The target was a dienelactone hydrolase family protein from an unclassified Nocardioides.

Target sequence: MAEIVLFHHAGGLTEGVLDFAEKLRIVGHTVHTPDLFEGHTFADVEEGVAWAQARAGEDERVFADRAKAFVATLPTTELVYGGMSMGCARAAERVIYGEGALAAFFLYGAVDPAWWDKKWPADVPAEAHVTEEDPWRELEAEEGFVKGIAKAELFTYPGTGHLFLEPGHPDYDEELAHIVTSSIIDFLDEV

Starting minibinder sequence: MKSSKERRRERSEEYKKKTKEFREELIKKLDEKIKEADEETREEVKEIREKVEKGGSISRVKHLLKKLGYEDLVEKIEKFIEDSPHFPPII

All structures and binding outcomes described here were predicted by computation, and none was measured.

The first mutant combined p.Arg9Tyr and p.Tyr15Val in the binder's first helix, and it ranked far worse than the starting design, which remained the baseline. Arg9 had formed a salt bridge with target Glu153, while Tyr15 had lain against target Tyr157, Pro158, Glu175, Leu176 and Ile179. A short valine probably could not span that patch, but the mutant could not be placed reliably on the target, and neither substitution could be blamed alone.

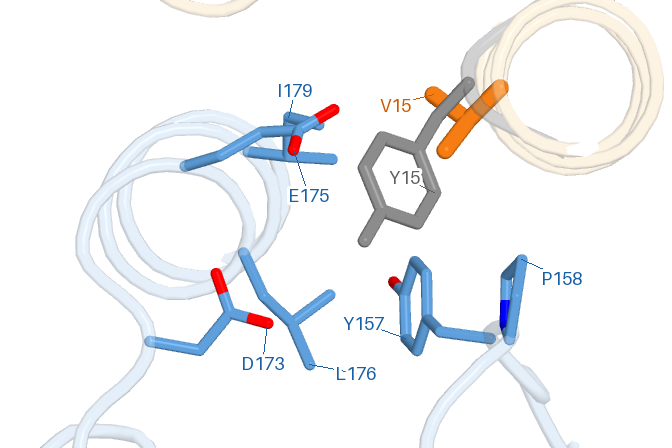
The p.Tyr15Val site, with the old side chain in gray, the new one in orange, and target residues including Tyr157, Pro158 and Ile179 in blue. Throughout, dashed lines are the polar contacts of just the one model drawn; some don't hold up in repeat predictions, and the text doesn't count them.

The loop substitution p.Ser57Ala was predicted to weaken binding and was dropped. Ser57 had made a hydrogen bond to the backbone of target Tyr172, whereas alanine, lacking a hydroxyl, merely rested against target Asp173. Binder Ser59 picked up a bond to the Tyr172 backbone, but binder Ile58 lost its backbone bond to Asp173, suggesting that Ser57 helped align this stretch.

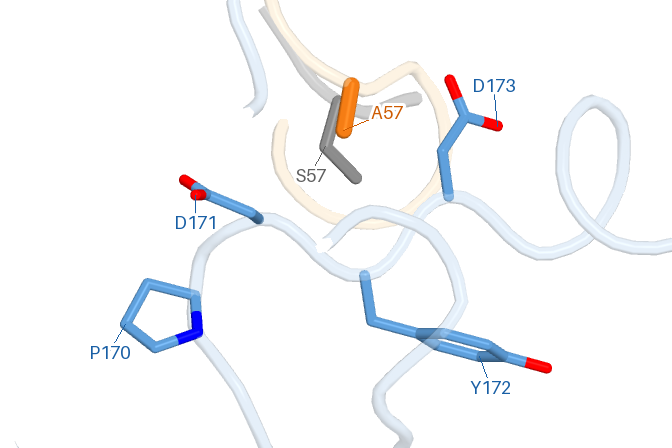
Binder p.Ser57Ala beside target Pro170, Asp171, Tyr172 and Asp173.

Pairing p.Ser12Trp with p.Ile90Ala left the ranking about the same, and the baseline stood. In the first helix, Ser12 had touched only target Phe155; tryptophan also reached target Tyr157 and hydrogen-bonded to the backbone of target Thr156. In the binder's tail, alanine gave up the packing of Ile90 against target Val27, Thr181 and Ile185. Binder Arg8, Arg9 and Tyr15 also lost some packing, so gains and losses may have cancelled.

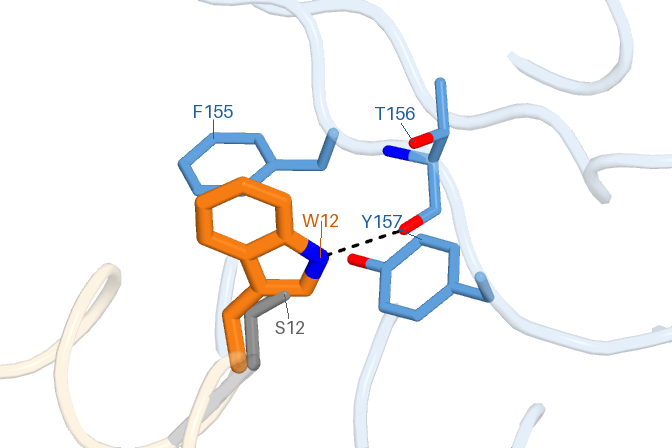
Binder p.Ser12Trp with target Phe155, Thr156 and Tyr157.

With p.Ser59Thr, in the third helix, the modelled interaction got stronger, and this mutant became the baseline. Threonine preserved the serine's hydrogen bond to the backbone of target Glu174 and added packing against target Tyr172. Its extra methyl group plausibly extended the contact surface without sacrificing the hydroxyl, outweighing a lost contact between binder Ile90 and target Ile185.

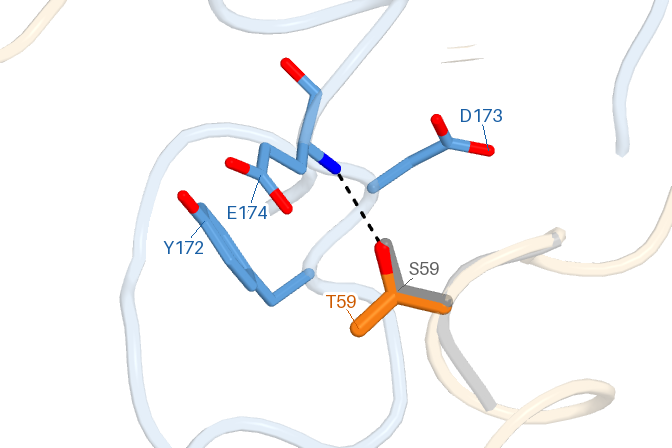
Binder p.Ser59Thr next to target Tyr172, Asp173 and Glu174.

A mutant carrying p.Arg9Tyr and p.Arg11Asn was inferior by the score and was set aside. Tyr9 only grazed target Phe155, in place of the arginine's salt bridge to target Glu153, although binder Lys5 took over that pairing. Arg11 had lain along target Ile179 and Ser182 and paired with target Asp186, but the shorter, neutral asparagine held no lasting contact. Removing positive charge from a helix facing acidic residues was a likely cost, though the share of each substitution was unresolved.

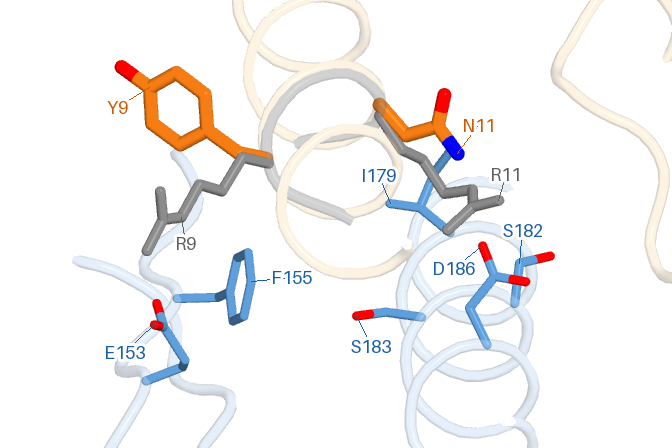
Binder p.Arg11Asn and p.Arg9Tyr with target residues including Glu153, Phe155, Ile179 and Asp186.

The tail substitution p.Pro88Arg made no appreciable difference to predicted binding and was not retained. Proline had no persistent partner, and arginine only brushed target Ser182 and Asp186, while binder Ile90 lost contact with target Lys23. A positive charge near an acidic residue apparently added little when no salt bridge formed.

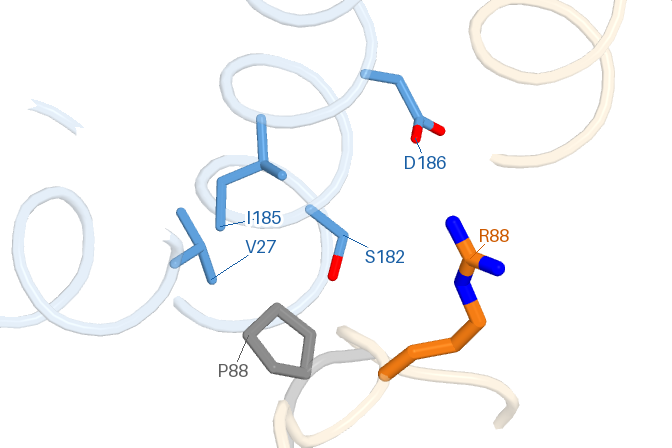
Binder p.Pro88Arg with target Val27, Ser182, Ile185 and Asp186.

In the loop after the fourth helix, p.Ser84Asn was expected to hurt binding, so serine stayed. Ser84 had packed against target Glu175, and asparagine formed a hydrogen bond to the same residue. These contacts did not explain the decline, a reminder that a new hydrogen bond need not be a net gain.

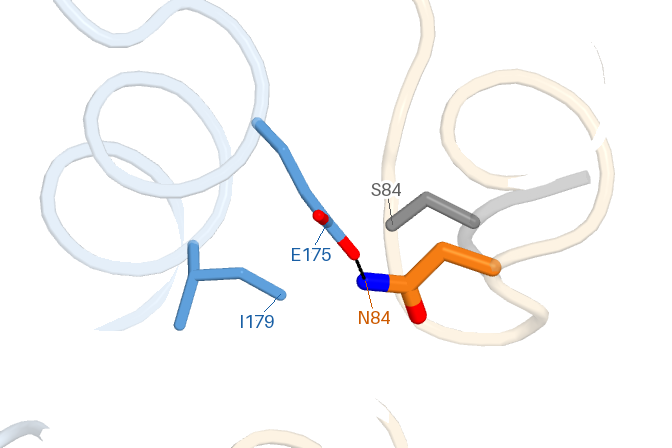
Binder p.Ser84Asn near target Glu175 and Ile179.

The combination of p.Arg8Leu and p.Thr59Val ranked far worse and was discarded. From the first helix, Arg8 had formed salt bridges with target Glu127, Glu153 and Glu190 while lying against target Phe155, Ser183, Asp186 and Phe187. Leucine lacked the charge for those bridges, and valine, though shaped like threonine, lacked a hydroxyl to offer the backbone of target Glu174. No dependable arrangement of the complex emerged, and the two effects could not be separated.

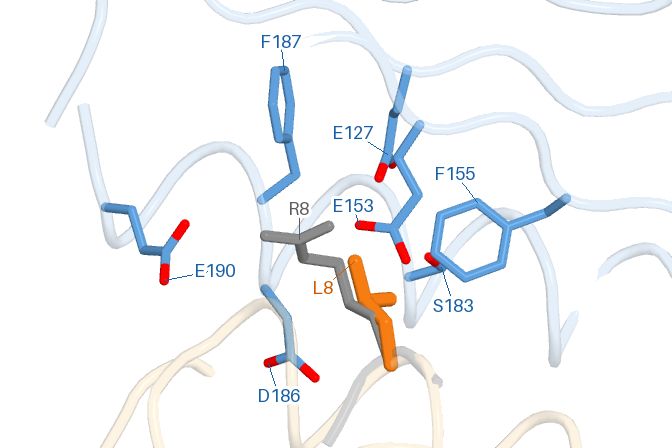
Binder p.Arg8Leu, laid onto the earlier design's pose, among target residues including Glu127, Glu153, Phe155 and Glu190.

The substitution p.Ser12Gln was predicted to strengthen binding and joined Thr59 in the baseline. Glutamine kept the contact with target Phe155, reached target Tyr157 and hydrogen-bonded to the backbone of target Thr156. Nearby, binder Lys5 paired with target Glu153, and binder Arg9 traded packing on that residue for a bond to the backbone of target Leu154. Binder Lys16 and Phe87 lost hydrogen bonds to target Thr156 and Ser182, respectively. Tryptophan had made similar contacts at position 12 without a net gain; perhaps the slimmer glutamine suited its neighbours better, although the accompanying p.Ile90Ala clouded that comparison.

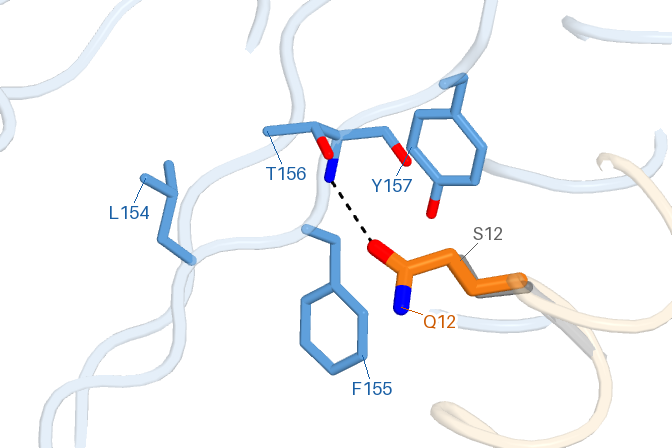
Binder p.Ser12Gln alongside target Leu154, Phe155, Thr156 and Tyr157.

The tail mutant p.Phe87Tyr ranked about level with the baseline and was not carried forward. Phenylalanine had rested against target His178, whereas tyrosine made only glancing contact with target Ser182. The packing of this ring therefore seemed to matter little.

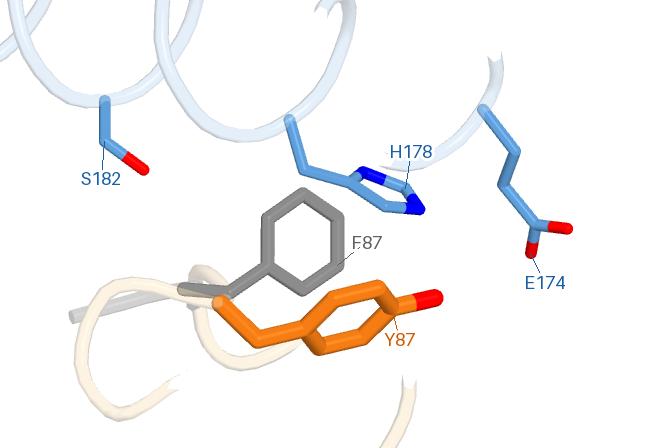
Binder p.Phe87Tyr with target Glu174, His178 and Ser182.

With p.Gln12Asp, the modelled interaction got much weaker, and glutamine was kept. Aspartate still touched target Tyr157 but lost target Phe155 and the bond to the Thr156 backbone, which binder Lys16 took up again. Binder Arg9 let go of target Leu154 and Phe155, and binder Arg11 lost a hydrogen bond to target Ser183. The shorter carboxylate could not donate a hydrogen bond as the amide could, and its negative charge was probably unwelcome on this acidic face of the target.

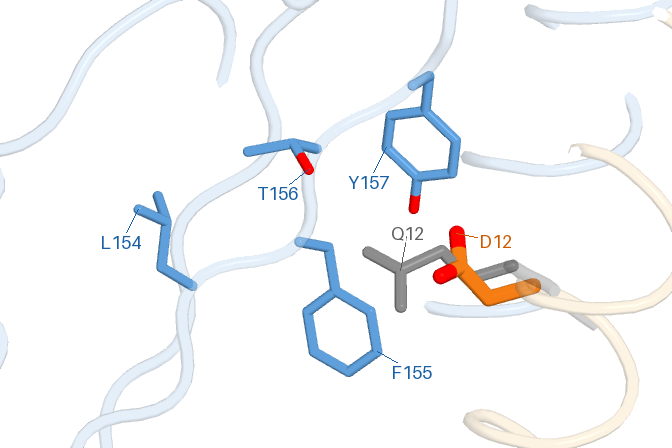
Binder p.Gln12Asp alongside target Leu154, Phe155, Thr156 and Tyr157.

The charge reversal p.Arg8Glu was predicted to weaken binding greatly, leaving the baseline unchanged. Arg8 had been paired with target Glu127 and Glu190, with target Asp186 also in contact. The mutant yielded no trustworthy bound structure, so its contacts were unknown, but repulsion among the carboxylates was a reasonable inference.

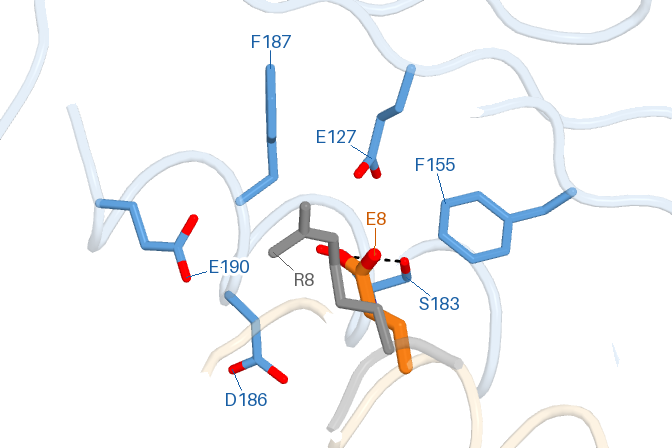
Binder p.Arg8Glu amid target residues including Glu127, Asp186 and Glu190.

The mutant p.Tyr15Met was far inferior by the score and was rejected. Of the target patch formed by Tyr157, Pro158, Glu175, Leu176 and Ile179, methionine retained only Ile179. Further along the helix, binder Ser4 and Arg7 lost their bonds to target Asp186, and binder Arg11 came away from Ile179. Hydrophobic character alone appeared insufficient: the broad, rigid ring probably helped seat the whole helix, a reading also consistent with the earlier valine-containing mutant.

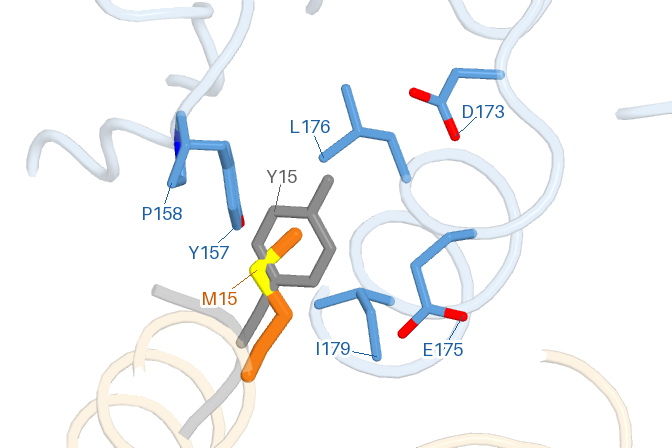
Binder p.Tyr15Met facing target residues including Tyr157, Pro158, Leu176 and Ile179.

Together, p.Lys18Arg and p.Phe80Trp were expected to help binding, and both entered the baseline. Lys18, in the first helix, had lacked a stable partner, whereas arginine formed a salt bridge with target Glu175. In the fourth helix, tryptophan lay against that same glutamate, as phenylalanine had, while binder His86 lost a backbone hydrogen bond to target Ser182. The new ion pair, the larger ring or both could have supplied the gain, since neither was tested alone.

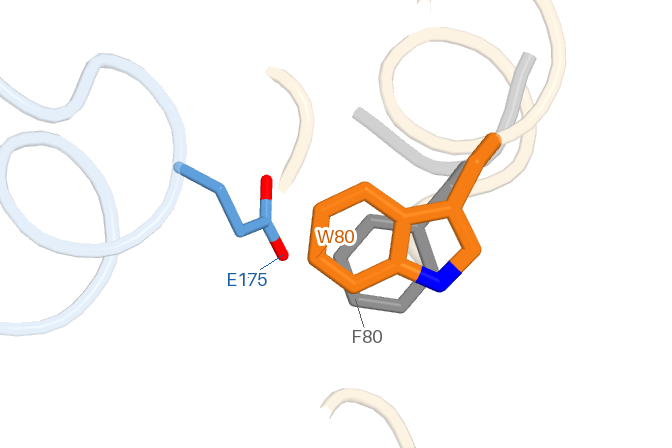
Binder p.Phe80Trp beside target Glu175.

The substitution p.Arg8Phe ranked far worse, and arginine was retained. Phenylalanine still packed against target Phe155 and Ser183, but it lost the salt bridges to target Glu127 and Glu190 and the contacts with target Asp186 and Phe187. Binder Ser4, Lys5 and Arg9 also shed interactions. Taken with the glutamate and leucine mutants, this suggested that the site called for positive charge and reach as well as bulk.

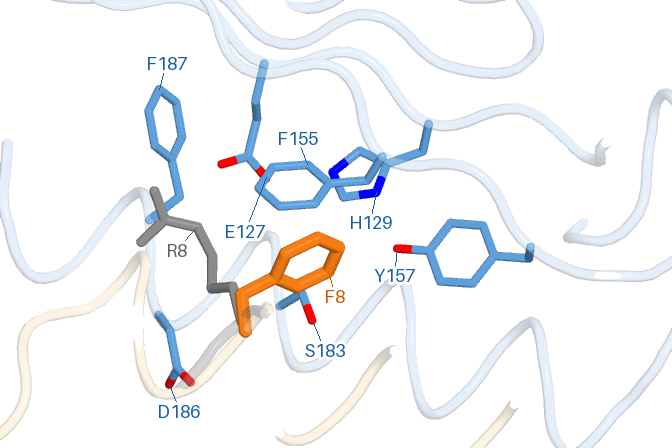
Binder p.Arg8Phe among target residues including Glu127, Phe155, Ser183 and Phe187.

The best design overall carried p.Ser12Gln, p.Lys18Arg, p.Ser59Thr and p.Phe80Trp. It ranked far better than the starting design, and its interface was predicted with confidence.

Final minibinder sequence: MKSSKERRRERQEEYKKRTKEFREELIKKLDEKIKEADEETREEVKEIREKVEKGGSITRVKHLLKKLGYEDLVEKIEKWIEDSPHFPPII

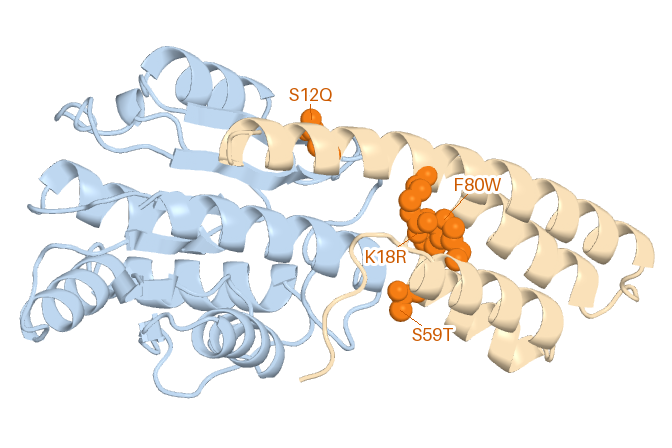
The whole final complex, with the target in pale blue, the binder in pale orange and the side chains that differ from the start as orange spheres.

The predictions favored a binder whose first helix presented long, positive side chains to the target's acidic surface. Binder Arg8, paired with target Glu127 and Glu190, appeared central, supported by binder Arg7 and Arg11 at target Asp186 and binder Lys5 and Arg9 at target Glu153. The same helix did best with the aromatic Tyr15 spanning the patch around target Tyr157 and Ile179, and with a neutral glutamine at position 12, long enough to bond to the backbone of target Thr156.

Along target residues 172 to 175, the predictions favored small hydroxyl-bearing binder residues, namely Ser57, Thr59 and Ser84, together with binder Arg18 and Trp80 as a pair at target Glu175. They disfavored acidic residues at binder positions 8 and 12, uncharged replacements for Arg8, the joint loss of Arg9 and Arg11, smaller nonaromatic residues at 15, alanine at 57 and asparagine at 84. Mutants with substitutions at binder tail positions 87, 88 and 90 offered no predicted advantage.